Researcher: A tryptophan at the start of a helix marks the site on our target, a WG repeat-containing protein from a Chitinophagaceae bacterium.

The target sequence is: MKKLYLLLILSGVILAGCSKRVYYEDDIDPDYWMRTHEKGIVAYVDYFSGNYIVDTNNGYAVIEAWGSITPREYDREYGNFSNPGVQTIYNREGGYFTEGRVIDSWLTWSEAMYLLEDISE

The starting design, a 70-residue minibinder, is: SEERRQAMVAYFMKRIEEAYEESGDEEAYEELRRLLALSQDPSLSREERSELGREYWFRLVALEEALAAQ

Backbone model:
Amino acid sequence: MKKLYLLLILSGVILAGCSKRVYYEDDIDPDYWMRTHEKGIVAYVDYFSGNYIVDTNNGYAVIEAWGSITPREYDREYGNFSNPGVQTIYNREGGYFTEGRVIDSWLTWSEAMYLLEDISE
Amino acid sequence: SEERRQAMVAYFMKRIEEAYEESGDEEAYEELRRLLALSQDPSLSREERSELGREYWFRLVALEEALAAQ
């Protein structure tokens, strides 16, 4: 591992908004990322769980927190929202990369909200 | 899937029924039921269904919050 940068921070205690993963393993150019990934606008956030919904051109996607930084509504995010699983997500307003688990996508509002509430219990 | 859609409808219908039981507001109940049914109309676009879904969801949440504040 990159011991010279030795902040073995990693997912240790992830308190919402208190720790950002700061390490040098992810040298991703944000401009390139935004040009190559779907844009989603955060449409609703359950701040208790950190789970949220993004509005994409193909419908809503439900994102489960994955030790991730919780976004704010109206944040522009970029990621592979059409593919279920843990995805890297760039938050433009915060200027950070994080991870979130895409649970489902291309949803209507009702479908997205039902799923969000189901996973946020 | 159709199973998940039916579960979703049942979930929101149960919340609508519980709000009616507590509020007695028949006008809100009938309007929420109408909006939920329209949000499931396959002849509408996904965008139209989402708009209807958003409308009933916010109305339902507003009613639930008002009841909780009593």
């Amino acid at each position: 591992m990159k011991k010279l940068y030795l902040l073995l921070i990693l997912s240790g205690v992830i308190l919402a908004g208190c720790s950002k993963r700061v390490y040098y393993e992810d040298d991703i150019d944000p401009d390139y990322w935004m040009r190559t990934h779907e844009k989603g606008i955060v449409a609703y956030v359950d701040y208790f769980s950190g789970n949220y919904i993004v509005d994409t051109n193909n419908g809503y996607a439900v994102i489960e927190a994955w030790g991730s930084i919780t976004p704010r509504e109206y944040d522009r995010e970029y990621g592979n929202f059409s593919n279920p699983g843990v995805q890297t997500i760039y938050n433009r307003e915060g200027g950070y990369f994080t991870e979130g688990r895409v649970i489902d996508s291309w949803l209507t509002w009702s479908e997205a909200m039902y799923l969000l509430e189901d996973i946020s219990e | 899937s159709e199973e998940r859609r039916q579960a979703m409808v049942a979930y929101f219908m149960k919340r609508i029924e519980e709000a009616y039981e507590e509020s007695g507001d028949e006008e809100a109940y009938e309007e929420l039921r109408r909006l939920l049914a329209l949000s499931q109309d396959p002849s509408l676009s996904r965008e139209e269904r989402s708009e209807l879904g958003r409308e009933y969801w916010f109305r339902l949440v507003a009613l639930e919050e008002a009841l909780a504040a009593q």

How do they meet?

Modeller: The binder's third helix lays Arg54, Trp57 and Phe58 against that tryptophan, the target's Trp109. Its first helix brings Met8, Tyr11 and Phe12 to the target's Tyr114, while Arg4 and Arg15 form salt bridges with the target's Asp104 and Glu117. All structures and outcomes here are computed, with no experiment to confirm them. Each candidate mutates the incumbent, the best binder so far, and is compared with it.

Researcher: What does W57S do?

Modeller: Predicted affinity falls sharply. Trp57 rests against the target's Tyr44, Trp109 and Met113, and with serine there is no reliable placement of the binder. So small a side chain probably leaves that hydrophobic patch uncovered.

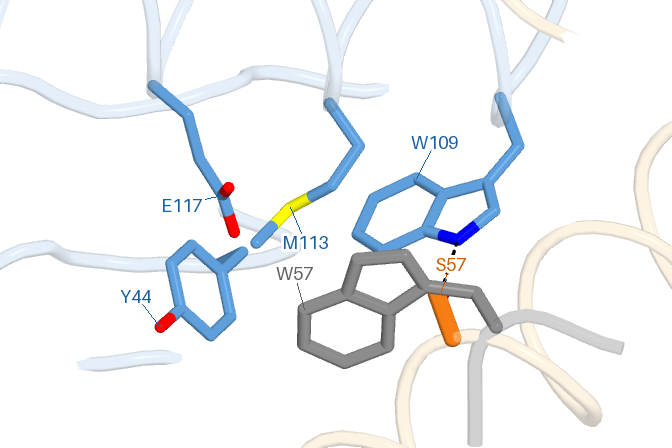
W57S beside the target's Tyr44, Trp109, Met113 and Glu117, with the old side chain gray, the new one orange and target residues blue. Each close-up shows one of several predicted models, with close polar atoms joined by dashes; some don't hold up in repeat predictions, and the text doesn't count them.

Researcher: And M8F/R46K?

Modeller: There is a large fall in predicted affinity. Met8 lies against the target's Ser110, Glu111 and Tyr114, while Arg46, on the third helix, grazes the region around the target's Trp106 and Leu107. The candidate finds no dependable pose. A rigid ring might crowd position 8, but either mutation could be responsible.

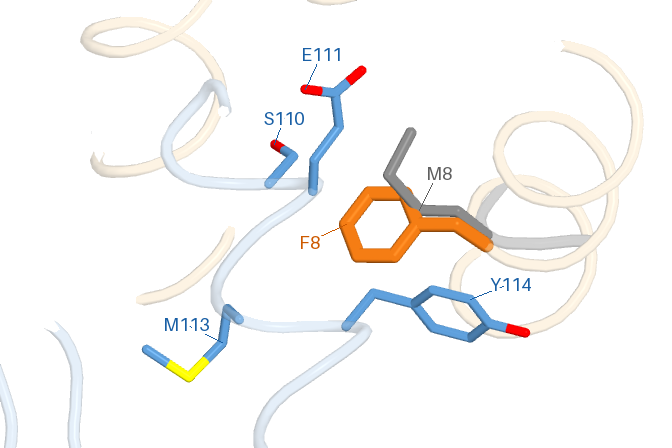
M8F laid onto the earlier pose, near the target's Ser110, Glu111 and Tyr114.

Researcher: What about R49I, on the third helix?

Modeller: Predicted affinity falls steeply, and the binding arrangement becomes uncertain. Arg49 only brushes the target's Thr108, so its contacts don't explain a loss this large.

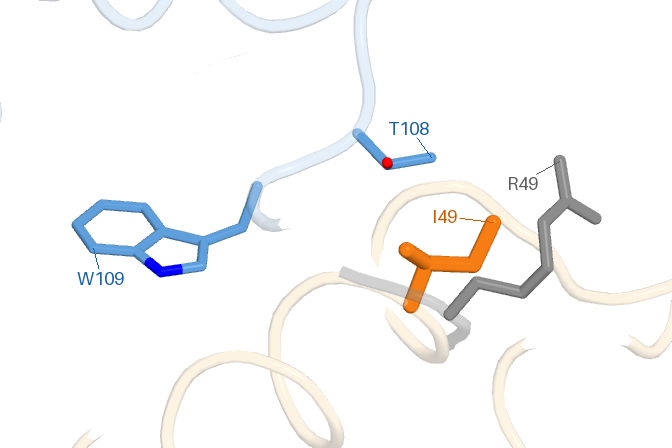
R49I laid onto the earlier pose, near the target's Thr108 and Trp109.

Researcher: How does Y56F/W57D fare?

Modeller: Its predicted affinity falls. Phe56 lacks the hydroxyl with which Tyr56 hydrogen-bonds to the target's Ser110. Asp57 leaves the hydrophobic patch, which suits a charge poorly, to touch the target's Thr108 and bond to Ser110. The binder shifts, losing the Arg4 salt bridge and Ser50's hydrogen bond to the target's Trp109 backbone.

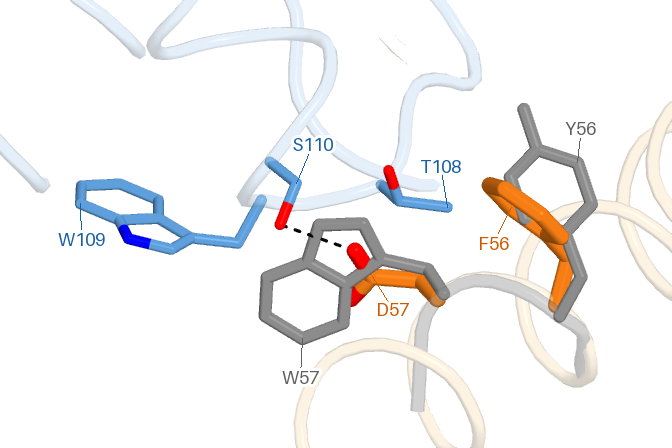
Y56F/W57D near the target's Thr108, Trp109 and Ser110, with the old binder laid onto the new pose.

Researcher: What happens with M8L/F12Y?

Modeller: Predicted affinity rises, and this becomes the incumbent. Leu8 keeps methionine's partners, the target's Ser110, Glu111 and Tyr114. Where Phe12 leans on Tyr114, Tyr12 only skims that helix, though it adds a hydroxyl capable of hydrogen bonding. The binder's Ser50 also settles against the target's Thr108. This candidate alone cannot apportion the credit.

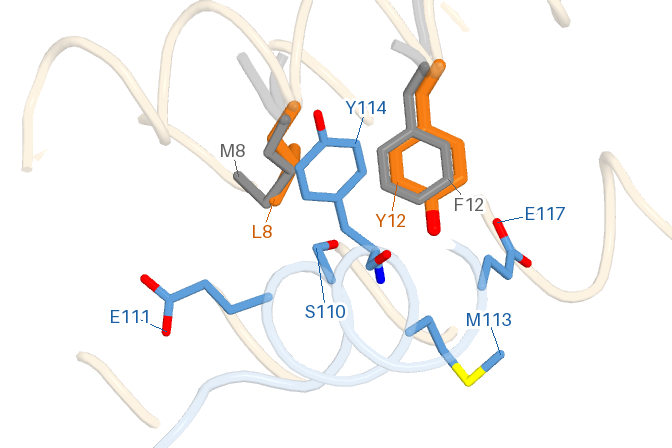
M8L/F12Y beside the target's Ser110, Glu111, Met113, Tyr114 and Glu117.

Researcher: And W57F/V61L?

Modeller: The pair makes predicted affinity fall. Phe57 still meets the target's Tyr44, Trp109 and Met113, but lacks the ring NH that lets the incumbent's Trp57 bond to the target's Glu117. Position 61 makes no lasting contact either way. Tyr12 picks up a bond to Glu117 and Phe58 reaches the target's Tyr44, apparently without compensating.

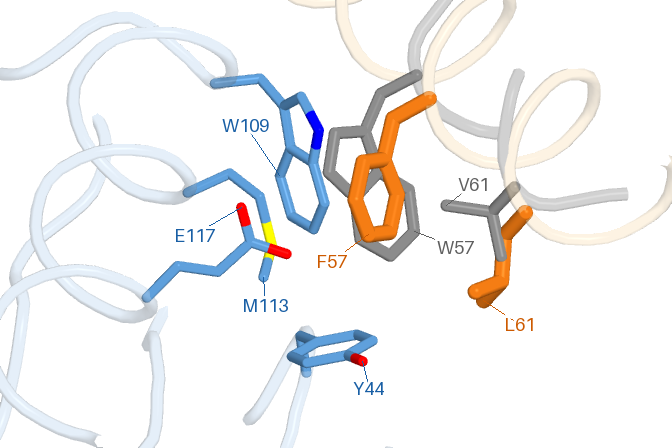
W57F/V61L with the target's Tyr44, Trp109, Met113 and Glu117.

Researcher: What does R4Q/Y11F give?

Modeller: A fall in predicted affinity. Neutral Gln4 gives up the salt bridge to the target's Asp104 and just grazes its Tyr114. Phe11 stays against Tyr114 but cannot hydrogen-bond to the target's Glu117 as Tyr11 does. Either lost link to an acidic side chain could matter.

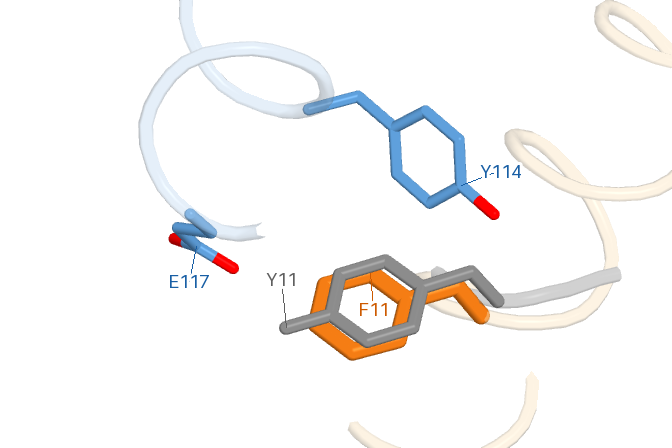
Y11F beside the target's Tyr114 and Glu117.

Researcher: How about R46E/S50D?

Modeller: Predicted affinity falls a long way, with no trustworthy pose. In the incumbent, Arg46 bonds to the target's Trp106 backbone and lies against Leu107, while Ser50 touches the target's Thr108 and bonds to the Trp109 backbone. Added negative charges may be unwelcome so close to an already acidic target.

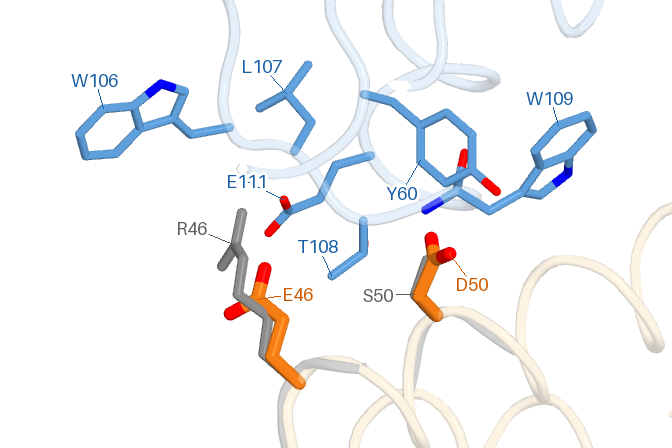
R46E/S50D laid onto the earlier pose, near the target's Trp106, Leu107, Thr108 and Trp109.

Researcher: And Y56S?

Modeller: Here predicted affinity rises, so Ser56 is carried forward. Tyr56's hydrogen bond to the target's Ser110 disappears, and serine makes no persistent contact in its place. The contacts don't explain the gain, though shedding a bulky ring might let the helix sit more comfortably.

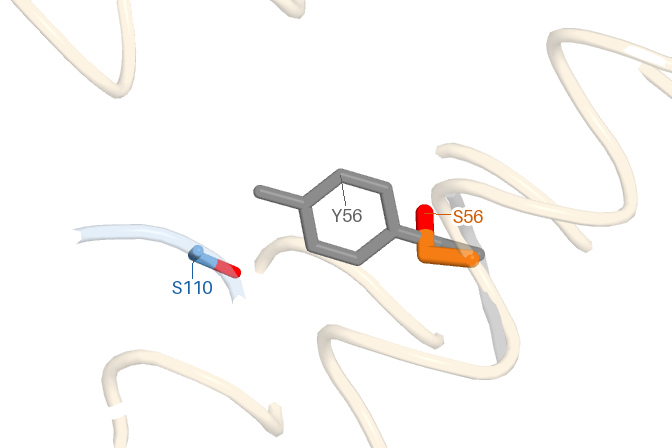
Y56S near the target's Ser110.

Researcher: What does W57F do by itself?

Modeller: Predicted affinity falls heavily. Phenylalanine keeps the same hydrophobic partners but loses the bond to the target's Glu117. Elsewhere, Arg4 trades its salt bridge for contact with the target's Tyr114, and Tyr12 loses a hydrogen bond that the incumbent makes to that residue's backbone. Tryptophan's size or its NH seems to help seat the whole interface.

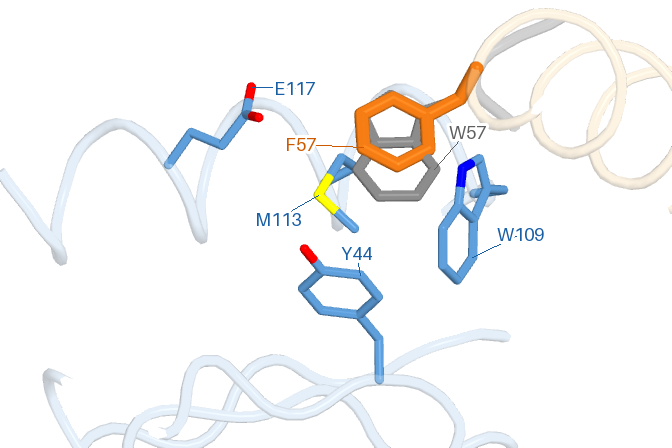
W57F with the target's Tyr44, Trp109, Met113 and Glu117.

Researcher: And W57H?

Modeller: The fall in predicted affinity is large, and the binder has no convincing placement. Histidine offers a ring NH but is smaller and more polar than tryptophan. A hydrogen-bond donor alone appears insufficient against the target's Tyr44, Trp109 and Met113.

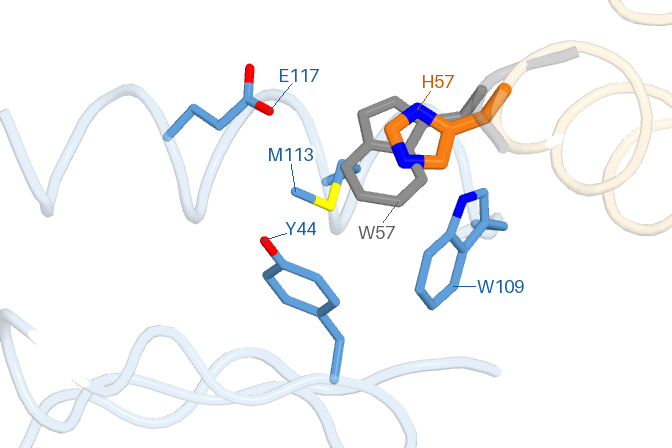
W57H with the target's Tyr44, Trp109, Met113 and Glu117.

Researcher: What comes of R46F/E65R?

Modeller: Predicted affinity rises, making this the incumbent. Phe46 gives up arginine's bond to the target's Trp106 backbone, but nestles against Gly59 and Trp106 as well as Leu107 and Thr108. A flat hydrophobic ring plausibly suits that surface. Position 65 has no stable contact before or after, yet its charge reversal could also help near an acidic target.

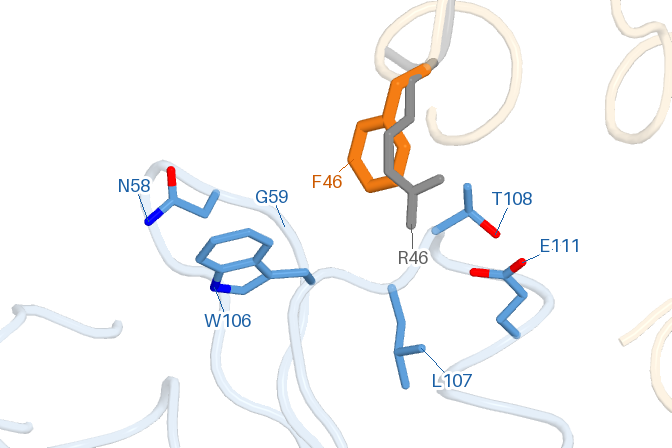
R46F among the target's Gly59, Trp106, Leu107 and Thr108.

Researcher: How does Y12M compare?

Modeller: Predicted affinity falls markedly. Tyr12 lies against the target's Tyr114 and bonds to its backbone, whereas Met12, with neither ring nor hydroxyl, holds no consistent contact. The binder's Trp57 also loses the target's Tyr44 and touches Glu117, suggesting that the disturbance reaches the third helix.

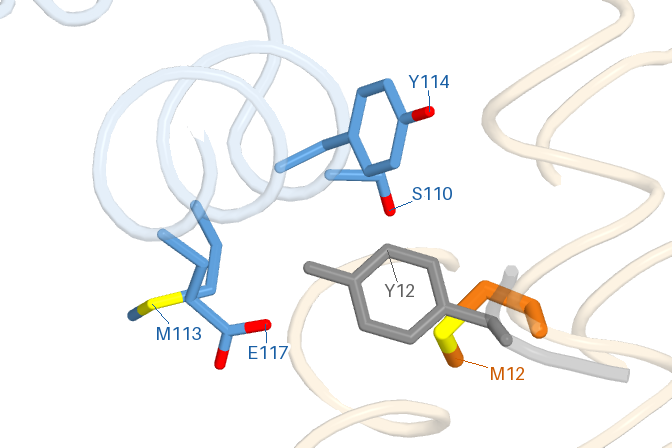
Y12M near the target's Ser110, Met113, Tyr114 and Glu117.

Researcher: And F46Y/R54Y?

Modeller: Together they bring a steep fall in predicted affinity and leave the pose unresolved. Tyr46 adds a hydroxyl where Phe46 fits against the target's Gly59 and Trp106, and Tyr54 replaces an arginine lying along the target's Trp109. Either could be disruptive.

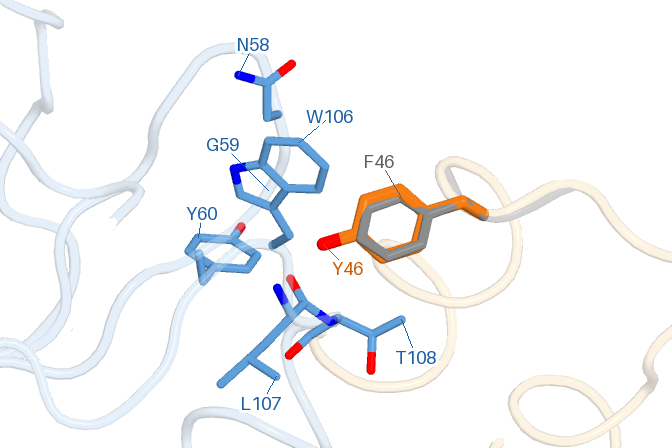
F46Y laid onto the earlier pose, near the target's Gly59, Trp106, Leu107 and Thr108.

Researcher: What about R54F?

Modeller: Predicted affinity falls far, again without a credible pose. Arginine's flexible chain and positive tip can lie favorably against a tryptophan like the target's Trp109, which a stiff, neutral ring may fail to reproduce. Losing Arg54 could therefore explain the previous candidate too.

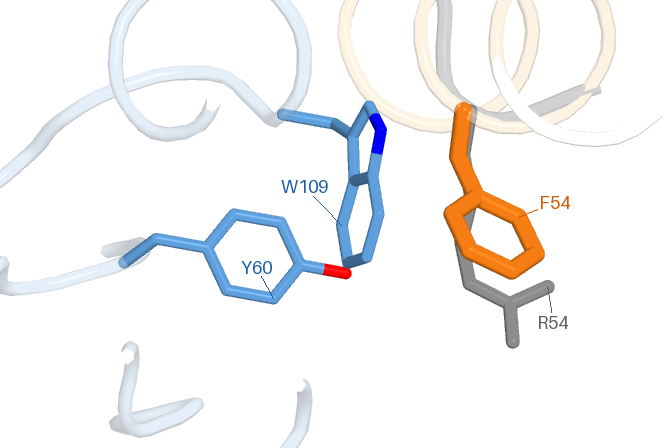
R54F laid onto the earlier pose, near the target's Tyr60 and Trp109.

Researcher: What does G53A/F58Y do?

Modeller: It sends predicted affinity into a sharp fall, with no well-defined pose. Gly53 lightly touches the target's Trp109 and Ser110, where even a methyl group might not fit. Phe58 sits against Trp109, where an added hydroxyl might be awkward. The effects cannot be separated.

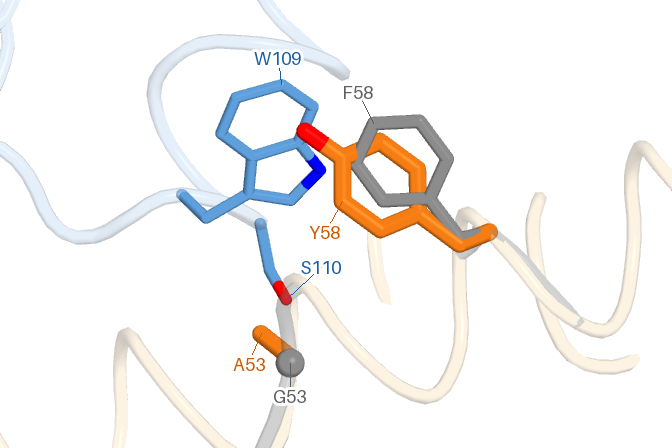
G53A/F58Y laid onto the earlier pose, near the target's Trp109 and Ser110.

Researcher: And L8M?

Modeller: Predicted affinity is essentially unchanged, and Leu8 stays. Both side chains meet the target's Ser110, Glu111 and Tyr114, and Tyr12 gains contact with Ser110. Their equivalence hints that F12Y drove the earlier M8L/F12Y gain, although the surrounding design has changed since.

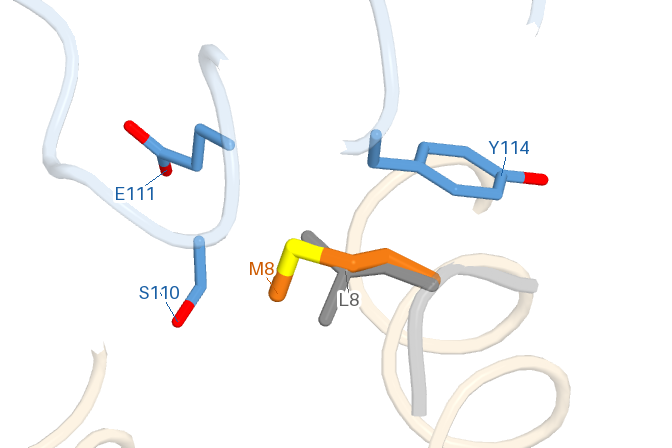
L8M beside the target's Ser110, Glu111 and Tyr114.

Researcher: How does Y12H fare?

Modeller: Predicted affinity falls severely, and no reliable pose emerges. Histidine is aromatic and can donate a hydrogen bond, but it may be too short to reach the target's Tyr114 backbone as tyrosine does.

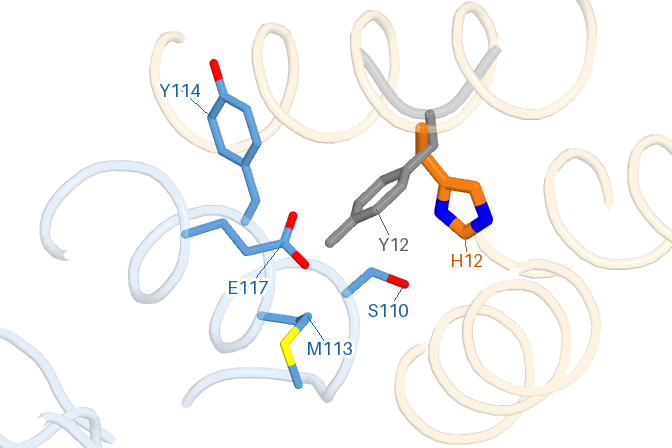
Y12H laid onto the earlier pose, near the target's Met113, Tyr114 and Glu117.

Researcher: And Y11F/Y12D?

Modeller: A large fall in predicted affinity follows, with the binder's placement uncertain. Gone are the hydroxyls linking Tyr11 to the target's Glu117 and Tyr12 to its Tyr114 backbone. Asp12 also removes a ring and may repel Glu117, though neither mutation is tested alone.

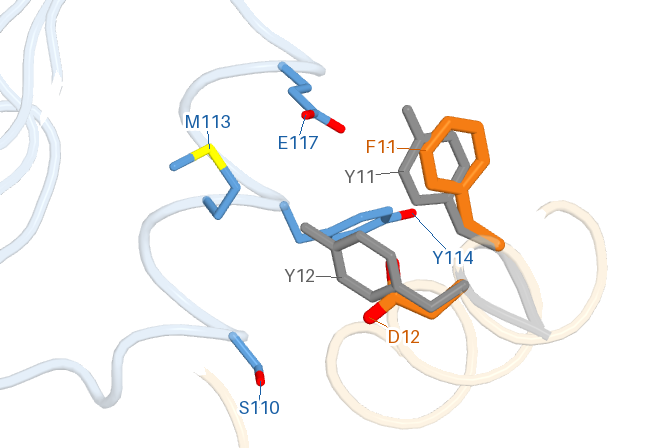
Y11F/Y12D laid onto the earlier pose, near the target's Met113, Tyr114 and Glu117.

Researcher: Which design is best overall?

Modeller: The one carrying M8L/F12Y/R46F/Y56S/E65R. Its predicted affinity is far above the starting design's, and its interface is modelled with confidence.

Its sequence is: SEERRQALVAYYMKRIEEAYEESGDEEAYEELRRLLALSQDPSLSFEERSELGRESWFRLVALERALAAQ

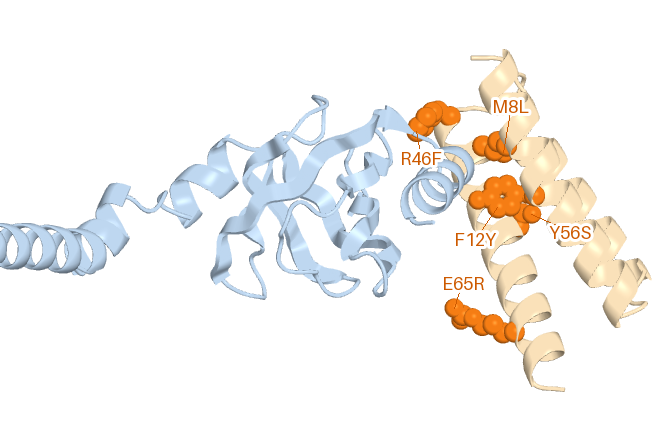
The whole final complex, with the target pale blue, the binder pale orange and side chains that differ from the start as orange spheres.

Researcher: So what does this target want from a binder?

Modeller: The predictions favor surrounding the target's Trp109 with Arg54, Trp57 and Phe58 from the binder's third helix. Trp57 also covers the target's Tyr44 and Met113. Its bond to Glu117 is absent from the final design, so its broad ring is probably what counts most. Along the same helix, small Ser50 bonds to the target's Trp109 backbone, Phe46 covers the Trp106 and Leu107 surface, and serine beats tyrosine at 56.

On the first helix, they favor leucine or methionine at 8 and tyrosines at 11 and 12, all against the target's Tyr114. Tyr11 and Arg15 engage the target's Glu117, while Tyr12 bonds to the Tyr114 backbone.

The predictions argue most directly against smaller residues at 57, phenylalanine at 54, methionine or histidine at 12, and isoleucine at 49. Acidic residues at the interface, extra bulk at 53 and added hydroxyls at 46 or 58 also look unfavorable, but that evidence comes only from paired mutations.